# Fitting a minibinder to a YgjP-like metallopeptidase

A tryptophan sits on a strand of the target, near a helix bearing two histidines and a glutamate. It marks the site studied here on a YgjP-like metallopeptidase domain-containing protein from Candidatus Uhrbacteria. All structures and binding outcomes below come from computation, not from experiment.

Target sequence: MMLHFLGRRYAVCPRTAFDERYIWLEGEACHIVTPVTQEEHVQRCVDRWVEREARVYLTQRVRALSQETSWHVKRVSFRRQSTIWGSCSSAKNLSLNLHLIHVDPLLIDYVLIHELAHTVEMNHSRAFWRLVGQYCPEYPQRKRELVRVHREIKEEANMV

Starting binder: MSRRERARRRFRRKVRESKRETRESAEENGLDGEFYQLFDPDGNPLGAISAFGPDTDEDFVELYREYGISEEDARELVRVLRE

Here is the predicted structure of the unmutated complex.
């Protein structure tokens, strides 16, 4: 059982404990201490932990980038979608894919800067890409890498 | 021509204009992938989407519903948006 988290791979290492559930990352391992170590239960515990960590990380990162750019975001929500990594409404509500937590922080930042730029330019014009390029000048390379990494993670998970 | 037909004509025009602009700017920057601007049934901007792989209509329909568009309208708009 493997976990992809912020661009790194961790082996899920369950251990039995009396009455507590703890999850932490150390070295190349995702340690989980739980009374029940059956694979399905461990997977559900890890999945819930990952979702909580993703919401915290992405919310904090959006706020930091919104402050850095001065591009205002009204609200951040999260979804699990197969192909859409992010969207921005005309009301400046961002919707982010929870699967972003699996990729490297530099790729996450590209997505967040891209969606934040939509609060200023609700299109994919030259003006929009200039905004993205102001804070992420390597965005063409980041986008290509994001697509590649997404495919690789999906193919590895397809063994499920 | 009915109000609905006028609205859909405006919607289609907005979608065509957006696709041209998106295609031209993406080519200039060496980008591939699918980038969309979303419009409501009357052709007003609703949002923008980045899609980085094979798309399904369901993801777009789901997003339209999140923006307050009925499922029936959303399916119609998604068909036009995606060809």
């Amino acid at each position: 059982m493997m976990l992809h988290f912020l661009g790194r791979r961790y082996a899920v290492c369950p251990r039995t404990a009396f009455d507590e559930r703890y999850i932490w990352l150390e070295g190349e391992a995702c340690h989980i201490v739980t009374p029940v170590t059956q694979e399905e239960h461990v997977q559900r515990c890890v999945d819930r932990w990952v979702e909580r960590e993703a919401r915290v990380y992405l919310t904090q990162r959006v706020r930091a980038l919104s402050q850095e750019t001065s591009w205002h975001v009204k609200r951040v929500s999260f979804r699990r979608q197969s192909t859409i990594w992010g969207s921005c409404s005309s009301a400046k509500n961002l919707s982010l894919n929870l699967h972003l937590i699996h990729v490297d922080p530099l790729l996450i930042d590209y997505v967040l800067i891209h969606e934040l730029a939509h609060t200023v330019e609700m299109n994919h014009s030259r003006a929009f890409w200039r905004l993205v390029g102001q804070y992420c000048p390597e965005y063409p390379q980041r986008k290509r890498e994001l697509v590649r990494v997404h495919r690789e993670i999906k193919e590895e998970a397809n063994m499920v | 021509m009915s109000r609905r037909e006028r609205a859909r004509r405006r919607f289609r025009r907005k979608v065509r204009e957006s696709k041209r602009e998106t295609r031209e700017s993406a080519e200039e920057n060496g980008l591939d992938g699918e980038f969309y601007q979303l419009f409501d049934p009357d052709g007003n901007p609703l949002g923008a989407i980045s899609a980085f792989g094979p798309d399904t209509d369901e993801d777009f329909v789901e997003l339209y519903r999140e923006y307050g568009i009925s499922e029936e309208d959303a399916r119609e708009l998604v068909r036009v948006l995606r060809e």

The 83-residue binder pairs its second strand with the target strand that carries this tryptophan, W85. Its first helix lies along target H124 to R126, and its second faces target R79 to I84. Every residue mentioned from position 79 upward is the target's, and all lower numbers are the binder's. Each mutant is compared with its parent, the best design so far.

## L46I

What does L46I do in the second strand? Predicted binding is about the same, so the parent stays. Either residue hydrogen-bonds to target S90 through its backbone, which probably makes the side chain's branching unimportant.

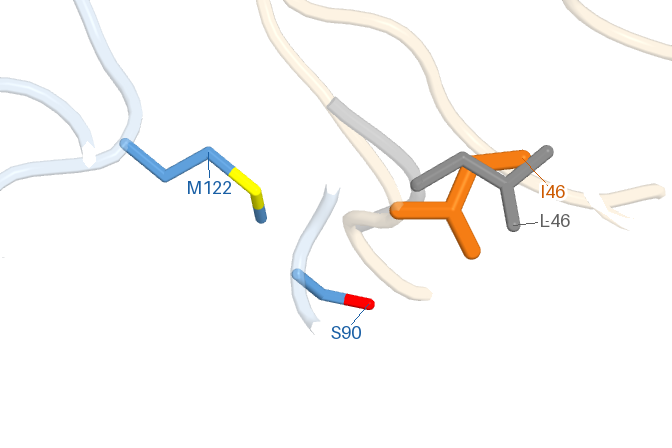
L46I near target S90 and M122, with the old side chain gray, the new one orange and target residues blue. These views use one predicted model apiece and draw its polar contacts as dashes; some don't hold up in repeat predictions, and the text doesn't count them.

## I49P/A51M/D55E

How does the binder take I49P and A51M in that strand, with D55E in the following loop? It is far less likely to bind, by the model, and cannot be placed reliably. In the parent, I49 touches target I84 and D55 touches T83. Proline lacks a backbone NH and may distort the strand, though the other replacements could contribute.

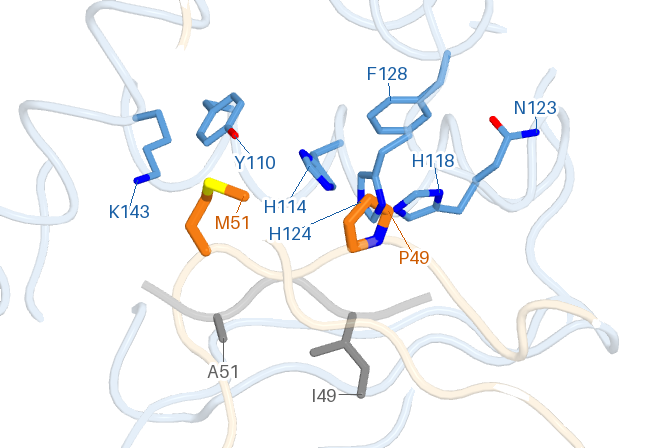
I49P and A51M laid onto the parent's pose, with target H114, H118 and H124.

## D32N/A48V/F60Y

What about D32N in a loop, A48V in the second strand and F60Y in the second helix? This mutant comes out far behind in the prediction, with no dependable placement. The parent's D32 forms a salt bridge with target K143, which neutral asparagine cannot do. Valine might also crowd the spot where A48 meets target H118, but neither cause is isolated.

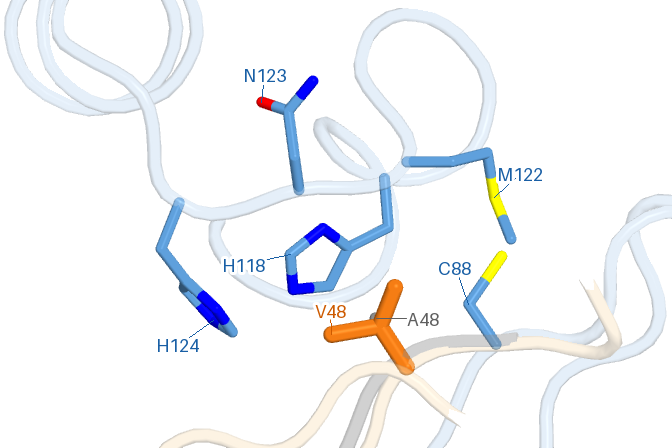
A48V with target C88, H118 and M122.

## L63I

Does moving a methyl group matter when L63I does it in the second helix? The mutant is predicted to bind more tightly and becomes the parent. Leucine only grazes target S87, whereas isoleucine rests against both I84 and S87. That closer fit seems to outweigh losses elsewhere, including the hydrogen bond from binder S50 to target E115.

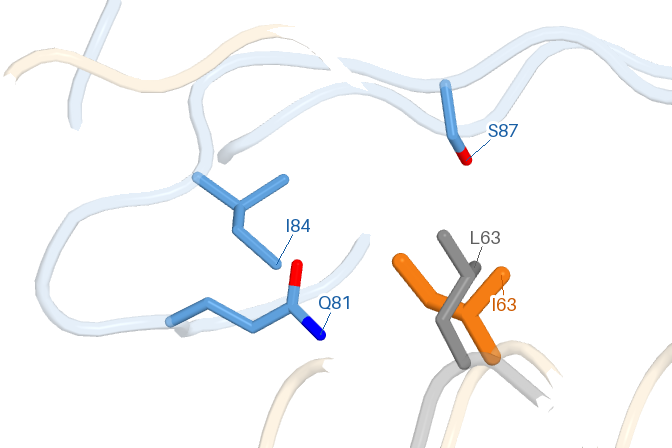
L63I with target Q81, I84 and S87.

## F35Y

What follows when F35Y adds a hydroxyl in the first strand? The replacement is expected to hurt and is dropped. Tyrosine keeps phenylalanine's contacts with target H114, H124 and W129 but loses W85 and K143. This largely aromatic niche apparently suits a ring without a polar tip.

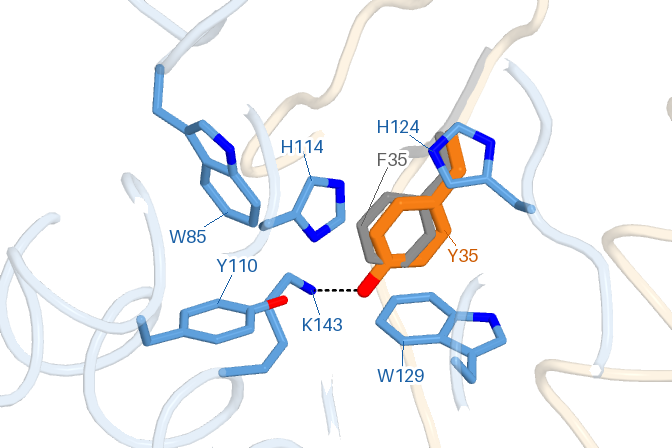
F35Y among target W85, H114, H124, W129 and K143.

## P45V/S50Y/Y67S

Suppose the second strand takes S50Y, with P45V in the loop before it and Y67S in the second helix? The mutant is predicted to bind more weakly, and the parent stands. Y50 adds a hydrogen bond to target Y110 and V45 reaches M122, but S67 gives up tyrosine's hold on target S89. Either that loss or the bulk at position 50 could be responsible.

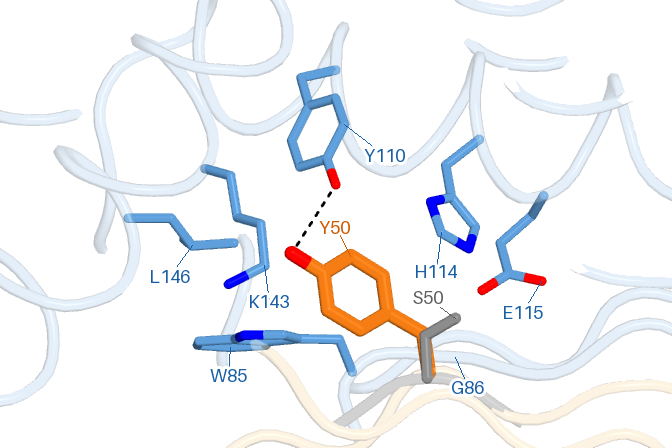
S50Y with target W85, G86, Y110 and H114.

## S25Q/E28Q/Q37S

How do the polar replacements S25Q and E28Q in the first helix and Q37S in the first strand fare? They come out behind in the prediction and are not kept. Q25 touches target S125, R126 and W129, but the hydrogen bonds from S25 and Q37 to the target backbone disappear. So does E28's salt bridge with R126, suggesting that loose contact substitutes poorly for matched polar partners.

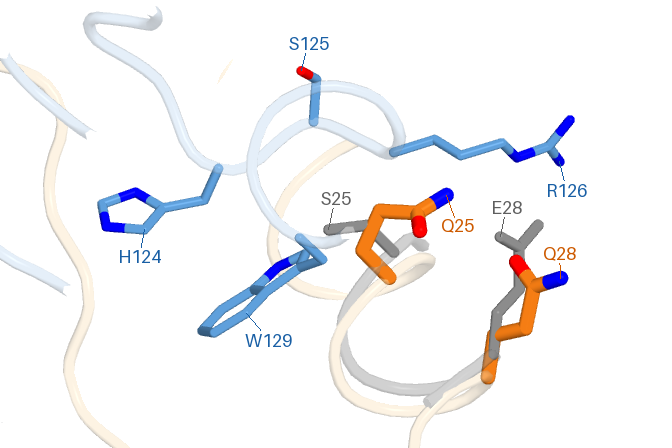
S25Q and E28Q with target H124, S125, R126 and W129.

## G47Q/I49V/S50M

What happens when G47Q, I49V and S50M reshape the second strand? The mutant comes out ahead in the prediction, and all three carry forward. Q47 hydrogen-bonds to target S87, where glycine offers no side chain, and V49 touches both I84 and S87. M50 keeps the backbone pairing and trades serine's hydrogen bond with H114 for contact with Y110 and V111. A flexible nonpolar chain plausibly suits that pocket, although the gain belongs to the trio.

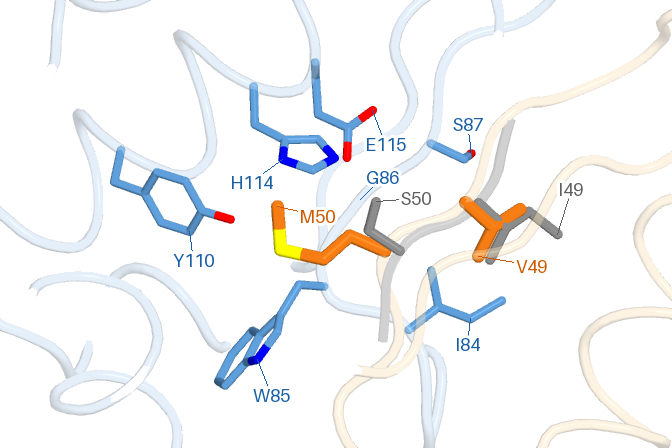
S50M and I49V with target I84, W85, S87, Y110 and H114.

## Q37V/V49G/D59Y

Where do Q37V and V49G in the strands, plus D59Y in the second helix, leave the design? It comes out about level in the prediction, so the parent remains. V37 and G49 hardly reach the target, while Y59 exchanges hydrogen bonds to target S82 and T83 for contact with R79. The contacts do not explain why these losses cost so little.

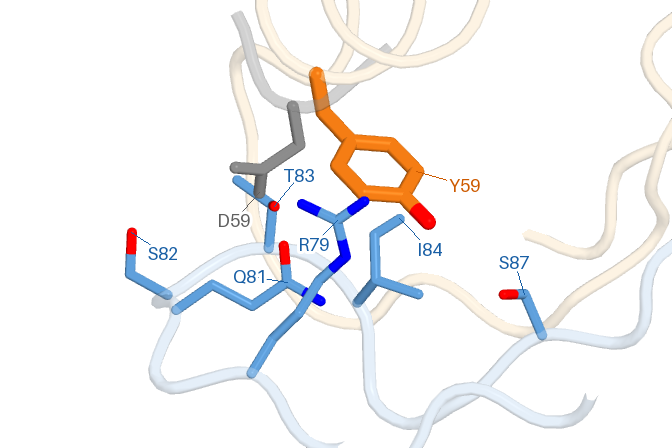
D59Y with target R79, Q81, S82, T83 and I84.

## M50L

Does M50L change anything in the second strand? Modelled binding is essentially unchanged, and methionine stays. Leucine misses target Y110 but retains W85, V111, H114 and the backbone pairing. Reaching Y110 therefore looks dispensable.

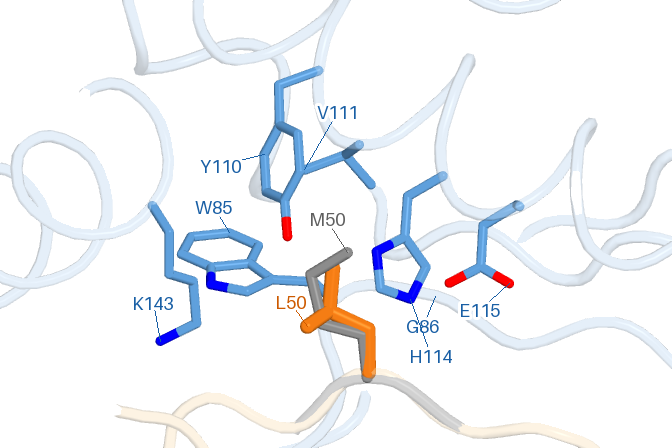
M50L with target W85, Y110, V111 and H114.

## E21N/D59E/F60Y

What comes of E21N in the first helix with D59E and F60Y in the second? The mutant is predicted to bind far more weakly and is set aside. N21 loses target S125, and E59 keeps its hydrogen bonds but leaves I84, which Y60 still touches. Such modest shifts do not readily account for so large a drop.

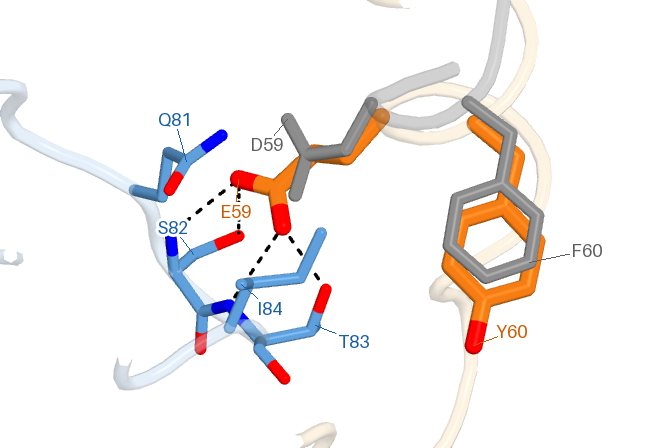
D59E and F60Y beside target Q81 to I84.

## S25K/E62D/E66R

How does the model treat S25K in the first helix with E62D and E66R in the second? They are expected to hurt greatly, and none is kept. R66 puts a positive charge beside target R79 in place of a salt bridge, so repulsion is a likely contributor. K25 loses hydrogen bonds to target H124 and W129, and E28's bridge to R126 also goes. Position 62 has no lasting contact either way.

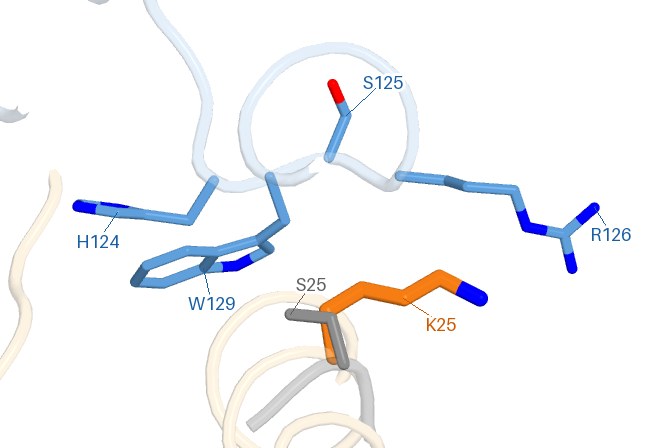
S25K with target H124, S125, R126 and W129.

## E21Y/Y36N/M50E

And E21Y in the first helix, with Y36N and M50E in the strands? By the model, this mutant is far less likely to bind, leaving the parent in place. Its position on the target is too uncertain to read contacts from. Burying a charge where M50 meets target W85 and V111 could be costly, but Y36N might also unsettle the binder's fold.

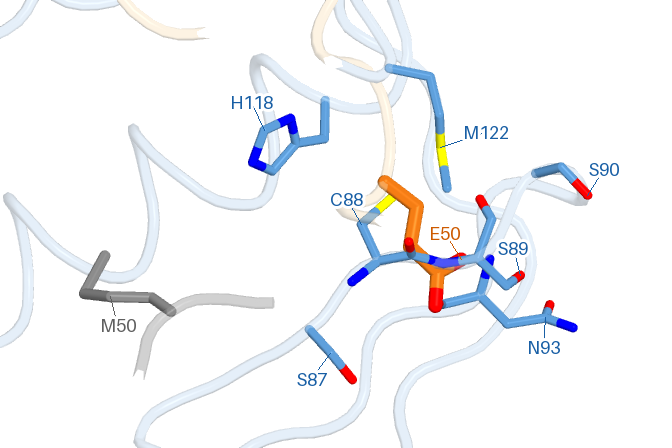
M50E laid onto the parent's pose, with target S87 to S90, H118 and M122.

## A48Q

What does a longer side chain, A48Q, do in the second strand? Binding is predicted to weaken, so alanine stays. Glutamine keeps the pairing with target C88, reaches N123 and hydrogen-bonds to H124. However, binder Q37 loses its contacts with M122 and N123, which suggests that the two glutamines compete for space.

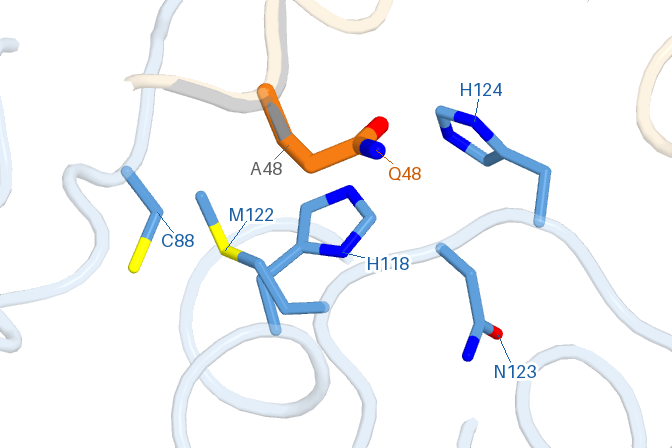
A48Q with target C88, H118, M122, N123 and H124.

## S25T/G53S/T56Y

What of S25T in the first helix, G53S in a loop and T56Y in the second helix? This mutant is predicted to bind more tightly and replaces the parent. Threonine preserves serine's hydrogen bonds to target H124 and W129 and adds contact with R126, perhaps through its extra methyl. S53 settles against target T83, which Y56 only brushes. No single replacement can be given the credit.

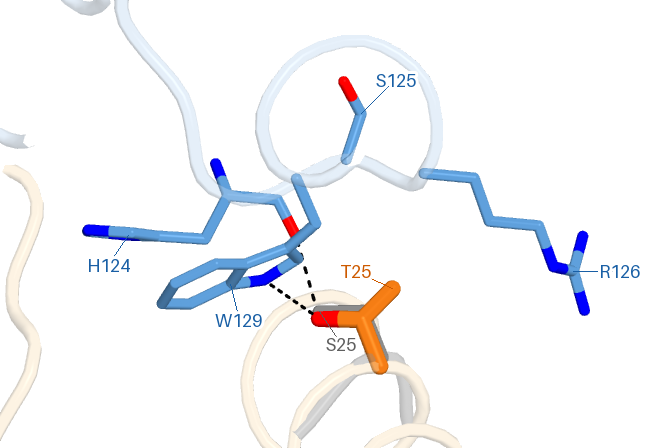
S25T with target H124, S125, R126 and W129.

## What this target wants from a binder

The best design carries S25T/G47Q/I49V/S50M/G53S/T56Y/L63I. It comes out far ahead of the start in the prediction, with a confidently modelled interface.

Final binder: MSRRERARRRFRRKVRESKRETRETAEENGLDGEFYQLFDPDGNPLQAVMAFSPDYDEDFVEIYREYGISEEDARELVRVLRE

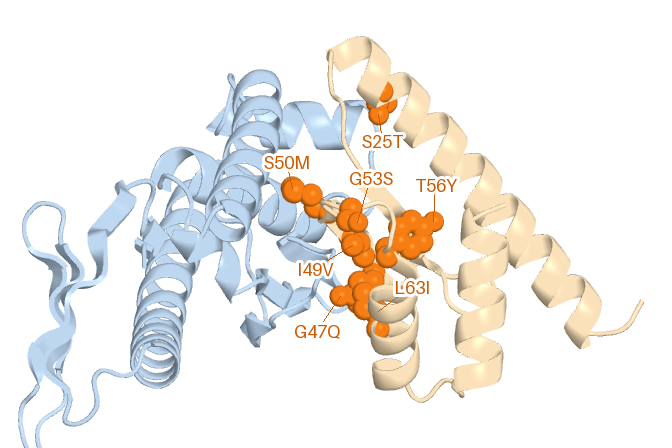
The final complex, with the target pale blue, the binder pale orange and side chains that differ from the start as orange spheres.

The predictions favor a binder whose backbone at positions 46, 48, 50 and 52 pairs with the target between T83 and S90. Along that stretch they prefer a small residue at 48 and accept methionine or leucine at 50, beside target W85. Phenylalanine suits the aromatic niche at 35, and isoleucine at 63 fits against target I84.

Around this core, the favored design has a small hydroxyl side chain at 25 and a hydrogen-bonding glutamine at 47, while glutamates at 28 and 66 face target R126 and R79. The predictions argue directly against tyrosine at 35 and glutamine at 48. Less certainly, since these come with other replacements, they also discourage proline in the pairing strand, a charge at 50, long side chains at 25 and a positive charge at 66.